An antibody Fv against a ThiS family protein

An arginine stood out in the middle of the binding site, a positive charge set among nonpolar side chains and close to a tail ending in two glycines. It belonged to the target, a ThiS family protein from Ferrimicrobium. Every structure and binding effect here was predicted, and none was measured.

Target sequence: MLVRFFGTAKALAGADSIELAVEGGTLAQLIERLGEQCGPEMKALLPFCRFANGSEVLDLSSAVPRAGELVVLPPVSGG

Starting Fv: VH: QVQLQQPGAELVQPGTSVRLSCKASGYTFDDSEVHWVKQRPGQGLEWIGEIVTELGLTNYNEKFKTKATLTVDKSSSTAYMQLSSLTSEDSAVYYCTRDDLGEPGRDYWGQGTLVTVSA VL: DIQMTQSPASLSASVGETVTITCRASGNEEAEFAWYQQKQGKSPQLLVYNTNKLADGVPSRFSGSESGTQYSLKINSLQPEDFGSYYCQHLNQIKITFGSGTKLELK

A model of the two together, with the target as the first chain:
């Protein structure tokens, strides 16, 4: 699975995207693995990030997208 | 200088639709999110939804999912919100506001559009 | 459904006083808090993001904090320009919710 990063999440990942092995399960489980792969600063940021499948922002209880990519959007300050 | 330009007022009839514009200048439109906020006279702030400008990804407050439709035109650096099936409860000031995905300590707000729904 | 309990609804204070405004979110998700100022007839402006970080250009007399489920905005040594309305904002991964507001008036 391809994971794309934006904003401050991109800076912490050190790349625009990474490949992450998908073992099934929920988006929440995938996010935990993403934090383990990207290090402690990313792990601390991820609970506040939003996640999208290229068209919609996803709920953490959603199934992992089977095709395409996961988009990581850093937390916003308002709106 | 960062600016979000909104028309000052819209007078509309019940049952019609209106499209509100939010024209951005002075920054890279694609690296941001635009949020829309409602404020009825003498009332607090109510979040309507957001759009990620580069991707066109939208996220709505459930209360507004059938009322509001958010779009962007990247070529003109303009965000739009369409309000449908207008009633007097839609009479309010509508703000657009921007968050920078790379620099979260900054926001910029339009001056708001006063929508008045009257017969 | 997240509810924000912001208090007090209004507050009278004198220049030079220190005031605190509070918000509590009903909910069991991790979230960030922000604080906004809105002066009469103006658009809102961000004061605090990520619970305790000052937005660009905000004076250091403003500070945000949290204790348990309660979030606070503190204004040390009020200045004339600080009077107006204040809103907390709860941000989780899905939804943004504003508090009901606090009107800060000159005593």

H: and L: mark the antibody's heavy and light chains, and residues without a prefix are the target's. Numbering is sequential along each chain rather than by an antibody scheme.

At the start, that arginine, Arg50, formed salt bridges with H:Glu33 and H:Glu50. CDR-H2 lay against Phe6, Val71 and Leu73, the light chain reached Phe48, and the tail, Val76 to Gly79, ran between the two chains. Each design was compared with the parent, the best sequence up to that point.

We begin with H:His35→Asn, H:Leu101→Met, H:Pro104→Asp and L:Ile94→Arg. The histidine had touched Gly79, the leucine Phe6, Thr8 and Pro74, the proline Ser77, and the isoleucine Asp59. Computed binding went down. No reliable pose emerged, so the contacts offered no explanation.

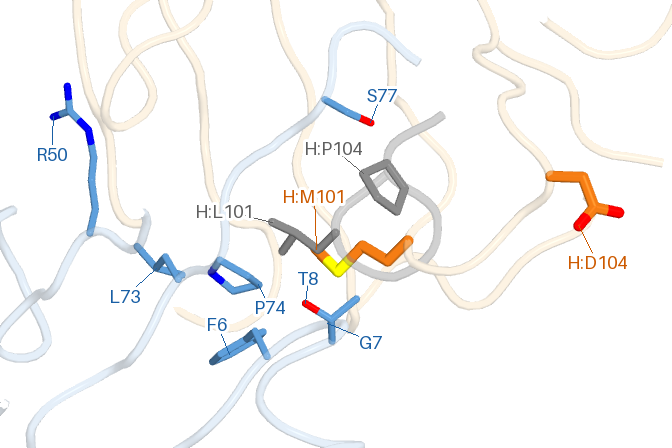
H:Leu101→Met and H:Pro104→Asp near Phe6, Pro74 and Ser77, with old side chains gray, new ones orange and target residues blue. Dashes in these pictures mark polar contacts in a single prediction; the discussion ignores those that don't recur across predictions.

Next came L:Glu32→Leu and L:Phe33→Val in CDR-L1. The glutamate had rested on Phe48 and Pro75, while the phenylalanine had no steady target contact. This design far outperformed the parent in silico and replaced it. L:Leu32 met the same two rings, and L:Val33 stayed off the target. A leucine probably suited that greasy patch better than a carboxylate, which is costly to strip of water, although the two substitutions were never separated.

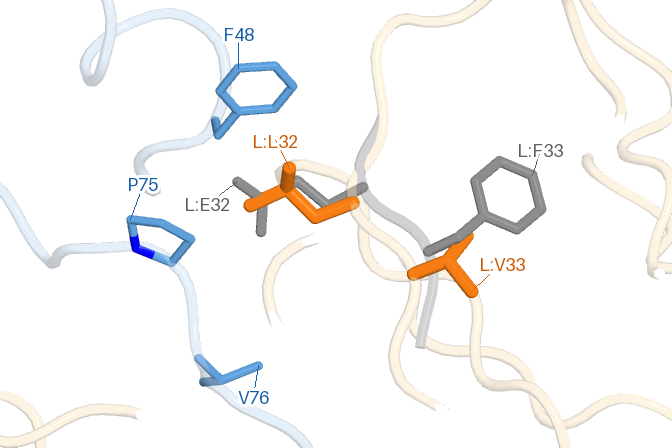
L:Glu32→Leu and L:Phe33→Val with Phe48 and Pro75.

H:Glu33→Gln removed a charge paired with Arg50, and L:Leu91→Thr shortened a side chain lying on Val76. The pair was expected to hurt. The pose shifted, leaving the glutamine on Leu73 and the threonine on Pro75. Losing the salt bridge was one plausible cost, and giving up nonpolar cover on Val76 another.

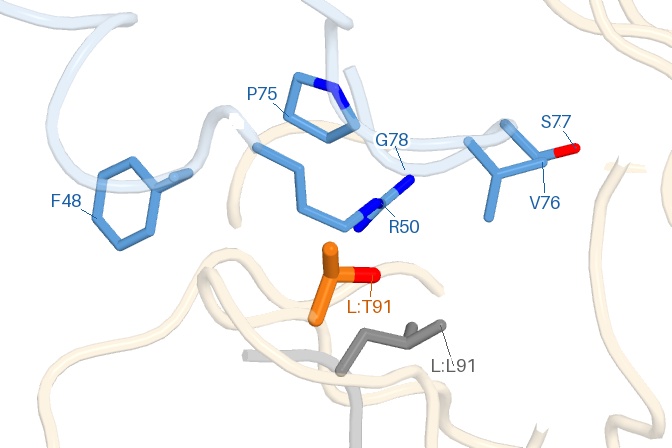
L:Leu91→Thr among Arg50, Pro75 and Val76.

The following design combined H:Asp31→Ala, H:Leu55→Thr and H:Leu57→His. The aspartate had only grazed Phe6 and Gly7, H:Leu55 had covered Phe6 and Val71, and H:Leu57 had lain along Ala52, Ser55 and Glu56. Computed binding went down sharply, and the complex could not be modelled with confidence. Making both CDR-H2 leucines more polar may have weakened a hydrophobic contact, but there was no dependable structure to check.

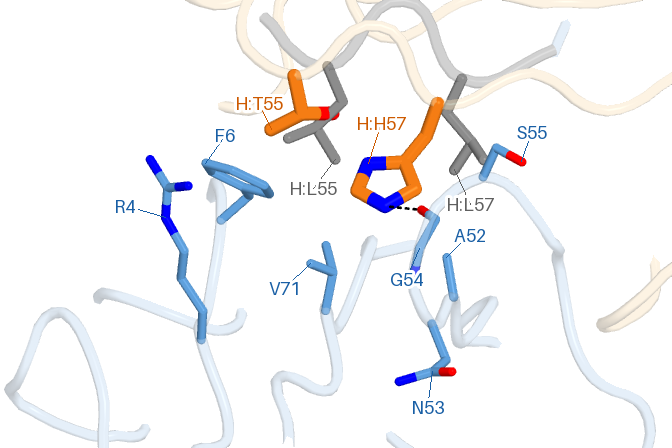
H:Leu57→His and H:Leu55→Thr beside Phe6, Ala52, Ser55 and Val71.

Then came H:Asp31→Glu, H:Asp99→Asn, H:Gly102→Asp and L:Leu32→Met. H:Asp31 and H:Gly102 had skirted Gly7, H:Asp99 had hydrogen-bonded to Ser77, and L:Leu32 had sat on Phe48 and Pro75. The result underperformed in silico. The asparagine and methionine largely reproduced the old contacts, and the new acids found no firm partner. L:Leu91 slipped off Val76 and L:Tyr49 off Ser77, but no single cause stood out.

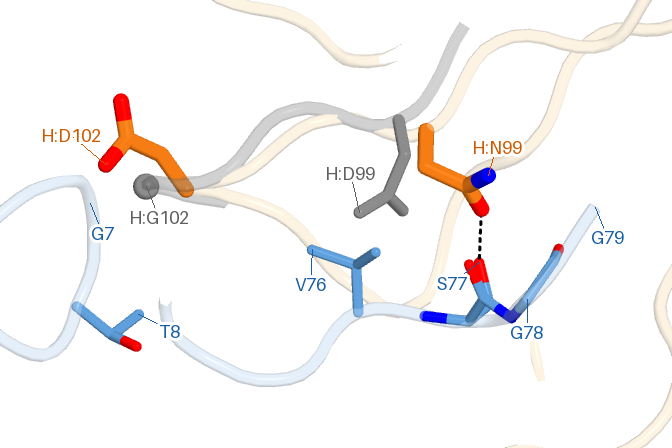
H:Asp99→Asn and H:Gly102→Asp near Gly7, Thr8 and Ser77.

Another design joined H:Asp100→Ser, H:Arg106→Lys and H:Asp107→Val in CDR-H3 with L:Glu30→Pro. None of the three heavy-chain residues had steadily touched the target, and the glutamate had merely brushed Pro47 and Phe48. Computed binding went up, and all four were carried forward. H:Val107 now rested on Ser77 and Gly78, and L:Pro30 on Pro47 and Phe48, while the serine and lysine remained out of contact. Trading idle acids for compact nonpolar groups probably extended the packing.

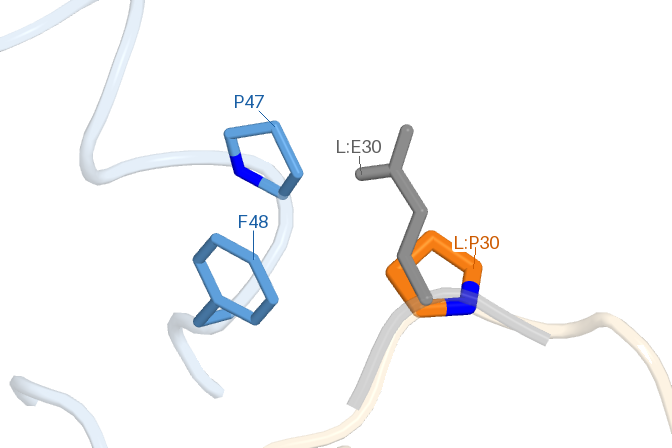
L:Glu30→Pro beside Pro47 and Phe48.

Now consider H:Leu57→Gln, H:Asp99→Pro, L:Leu32→Ile and L:Leu91→Asp. The old residues had touched, in order, the stretch around Ser55, the Ser77 backbone, Phe48 with Pro75, and Val76 with Ser77. These substitutions were expected to hurt badly. L:Asp91 gained a salt bridge to Arg50 and H:Gln57 a hydrogen bond to Gly54, but H:Pro99 made no bond to Ser77. The pose moved, taking H:His35 and H:Thr97 off Gly79. The new polar contacts apparently could not repay the disturbed packing.

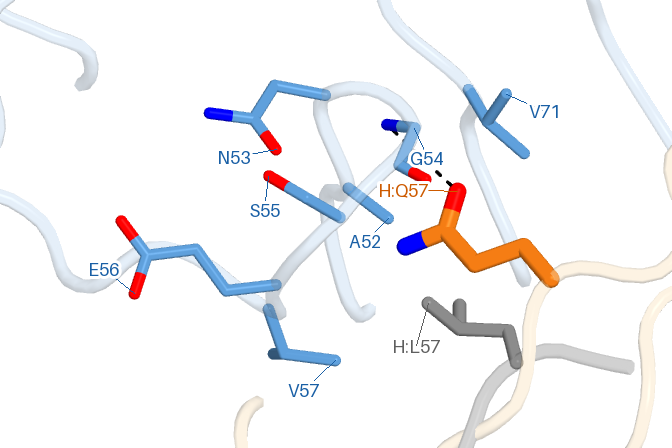
H:Leu57→Gln near Ala52, Gly54, Ser55 and Glu56.

H:Leu55→Ile reshaped the side chain on Phe6 and Val71. With it came H:Gly102→Asn, at the fringe of Gly7 and Thr8, and L:Lys95→Thr, which had no steady contact. The set was expected to help, and it became the parent. The substituted positions touched much what they had before, but neighbouring H:Glu54 gained a salt bridge to Arg4. The branched isoleucine may have settled CDR-H2 so that this pair could form, though the credit belonged to the three together.

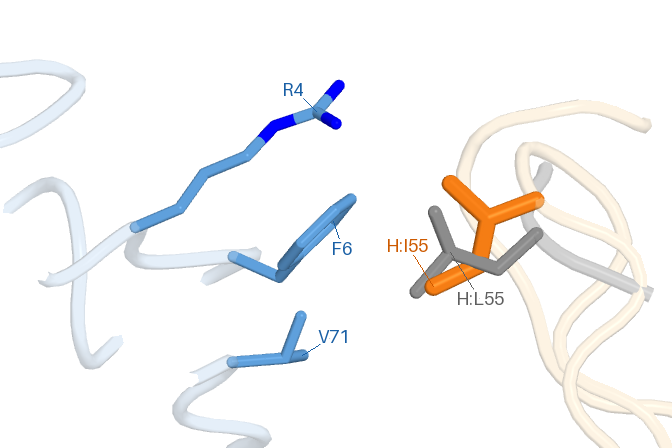
H:Leu55→Ile with Arg4, Phe6 and Val71.

We turn to H:Leu101→Val, L:Ala31→Tyr, L:Gln89→Thr and L:Ile94→Ala. The leucine had lain on Phe6 and Pro74 and made a backbone hydrogen bond with Thr8. The alanine had grazed Phe48, the glutamine had bonded to Gly79, and the isoleucine had touched Leu58 and Asp59. In silico, the design underperformed. The valine lost Phe6 and Thr8, the threonine lost Gly79, and L:Ala94 lost both partners. The shortened side chains probably lacked reach, and the tyrosine added no firm contact.

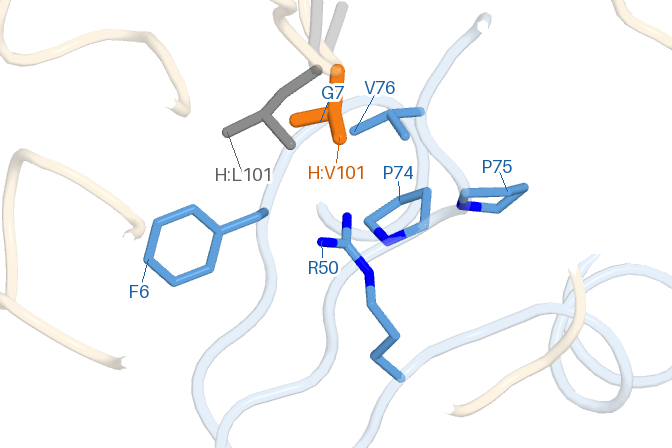
H:Leu101→Val near Phe6, Gly7 and Pro74.

H:Pro104→Ala and L:Pro30→Ala removed rings that had rested on Thr8 and on Pro47 and Phe48, respectively, while L:Tyr49→Asn replaced a framework residue touching Ser77. Computed binding went down. H:Ala104 left Thr8, L:Ala30 kept only Phe48, and the asparagine moved to Gly78. The prolines may have supplied loop stiffness as well as contact surface.

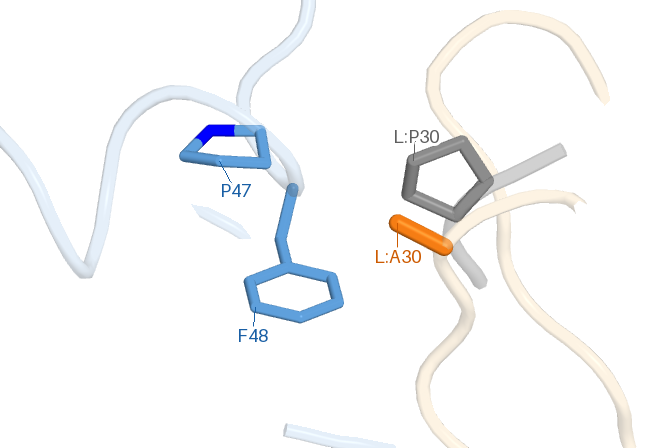
L:Pro30→Ala beside Pro47 and Phe48.

H:Leu57→His returned, this time with H:Gly105→Gln, H:Val107→Pro and L:Ala31→Asp. The leucine had lain along Ala52, Ser55 and Glu56, the glycine's backbone had bonded to Ser77, the valine had covered Ser77 and Gly78, and the alanine had brushed Phe48. This combination fell far short of the parent in silico. The histidine bonded to Gly54 and the aspartate still only grazed Phe48, but the glutamine lost contact and the proline scarcely reached Ser77. A looser hold on the tail was a likely cause, although every design with a polar residue at H:57 fared very poorly.

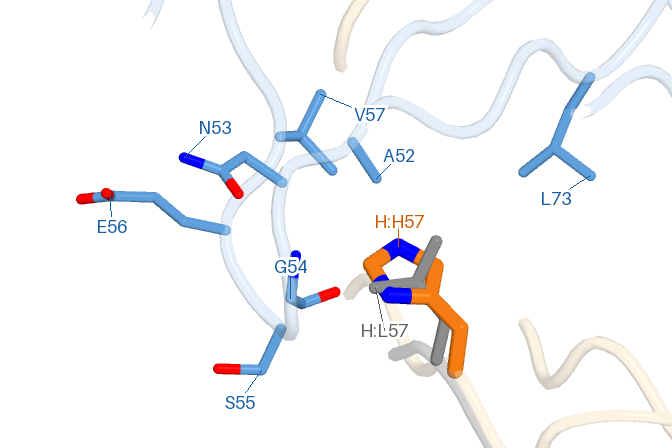
H:Leu57→His near Ala52, Gly54 and Ser55.

H:Asp30→Thr, H:Asp99→Ala and L:Ile94→Leu went in together. The first position had no steady contact, the second had bonded to the Ser77 backbone, and the third had touched Leu58 and Asp59. Computed binding was essentially unchanged, and the parent stayed. H:Ala99 gave up the hydrogen bond and settled on Val76, while the leucine kept Asp59. That bond seemed dispensable, perhaps because new packing offset its loss.

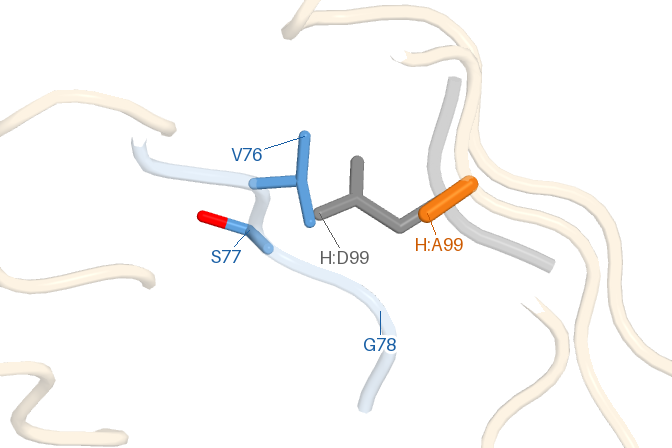
H:Asp99→Ala beside Val76, Ser77 and Gly78.

Next were H:His35→Thr, H:Glu50→Trp, H:Asp99→Phe and L:Tyr49→His. H:His35 had touched Val76 and Gly79, the glutamate had paired with Arg50, and the other two had contacted Ser77. Together they were expected to hurt. The tryptophan spread over Arg50, Val57 and Leu73, and the phenylalanine lay on Ser77, but the threonine and new histidine scarcely reached the tail. Added aromatic surface apparently did not make up for a lost salt bridge and weaker tail contacts.

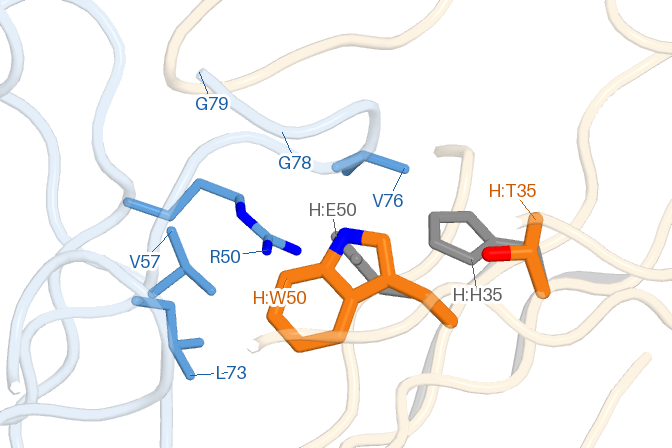
H:Glu50→Trp and H:His35→Thr among Arg50, Val57, Leu73 and Val76.

Take now H:Gly105→His, L:Tyr49→Ser, L:Leu91→Asn and L:Ile94→Glu. The glycine and tyrosine had contacted Ser77, the leucine Val76, and the isoleucine Leu58 and Asp59. Here computed binding went down. The asparagine bonded to Arg50 and the Val76 backbone, but the histidine and serine gave up most of the hold on Ser77. The glutamate also ended up close to Asp59, where like charges probably repelled.

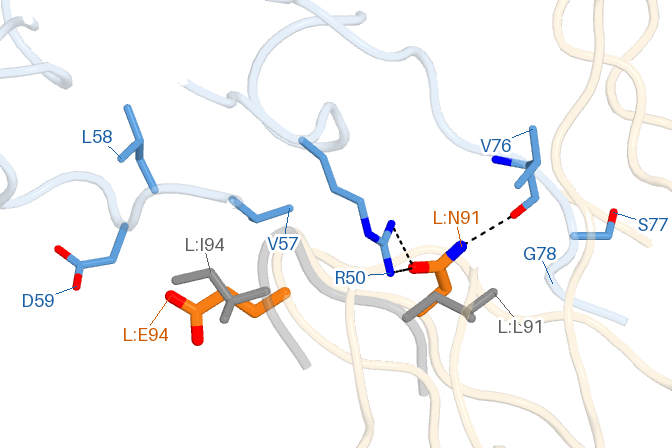
L:Leu91→Asn and L:Ile94→Glu near Arg50, Asp59 and Val76.

H:Leu101→Met reappeared alongside H:Gly105→Arg, L:Leu32→Gln and L:Ile94→Trp. The old residues had met, in order, Phe6 with Thr8 and Pro74, Ser77, Phe48 with Pro75, and Leu58 with Asp59. The design underperformed its parent in silico. The methionine added Leu73 and Val76, and the tryptophan kept only Asp59. The arginine lost the Ser77 bond, as every replacement at H:105 had, suggesting that this loop needed glycine's backbone freedom. The glutamine also returned a polar group to the Phe48 patch.

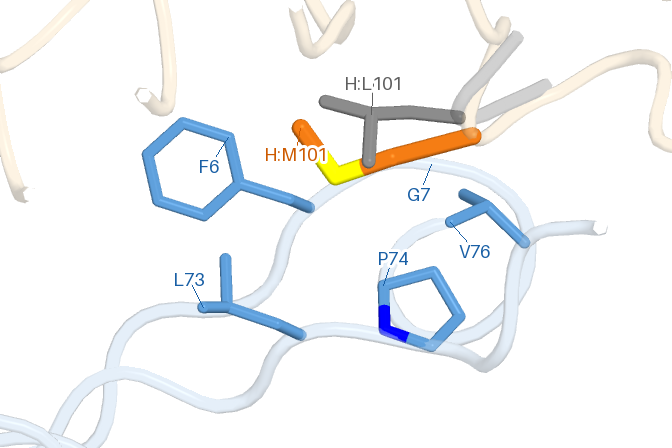
H:Leu101→Met among Phe6, Leu73, Pro74 and Val76.

H:Val107→Met and L:Tyr49→Pro changed two residues flanking Ser77, the valine having also touched Gly78. The pair was expected to hurt. Both newcomers only skimmed the tail, and H:His35 and H:Thr97 lost Gly79. Being nonpolar was apparently not enough here, and shape probably mattered too.

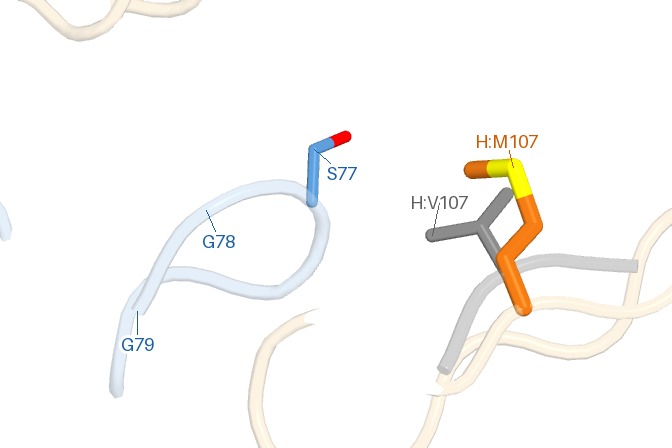
H:Val107→Met beside Ser77, Gly78 and Gly79.

The best design overall was the parent established by H:Leu55→Ile, H:Gly102→Asn and L:Lys95→Thr. It also carried L:Glu30→Pro, L:Glu32→Leu, L:Phe33→Val, H:Asp100→Ser, H:Arg106→Lys and H:Asp107→Val. It far outperformed the starting Fv in silico, with a confidently predicted interface.

Final Fv: VH: QVQLQQPGAELVQPGTSVRLSCKASGYTFDDSEVHWVKQRPGQGLEWIGEIVTEIGLTNYNEKFKTKATLTVDKSSSTAYMQLSSLTSEDSAVYYCTRDSLNEPGKVYWGQGTLVTVSA VL: DIQMTQSPASLSASVGETVTITCRASGNEPALVAWYQQKQGKSPQLLVYNTNKLADGVPSRFSGSESGTQYSLKINSLQPEDFGSYYCQHLNQITITFGSGTKLELK

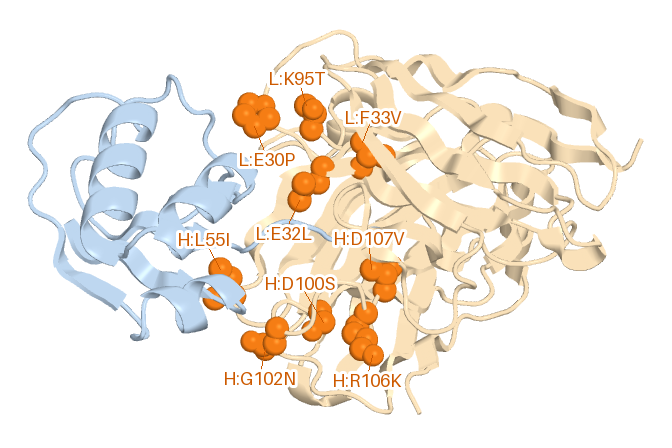
The whole final complex, with the target pale blue, the binder pale orange and side chains that differ from the start as orange spheres.

So what did this target want? Because substitutions came in groups, each preference remained an inference. The predictions favored acids where they met arginines: H:Glu33 and H:Glu50 at Arg50, and H:Glu54 at Arg4. On the nonpolar patches they favored L:Pro30 and L:Leu32 over Pro47, Phe48 and Pro75, H:Ile55 and H:Leu101 around Phe6, and L:Leu91 on Val76, with H:Leu57 and L:Ile94 at the edges.

Around the tail, they favored a close fit from H:His35, H:Gly105, H:Val107 and L:Tyr49, with L:Tyr36 and L:Gln89 bonding to Gly79. H:99 tolerated alanine in one combination. They disfavored removing an acid from Arg50, placing one beside Asp59 or on Phe48, adding a side chain at H:105, and exchanging the leucines at H:57 or L:91 for polar residues, even when those made new hydrogen bonds.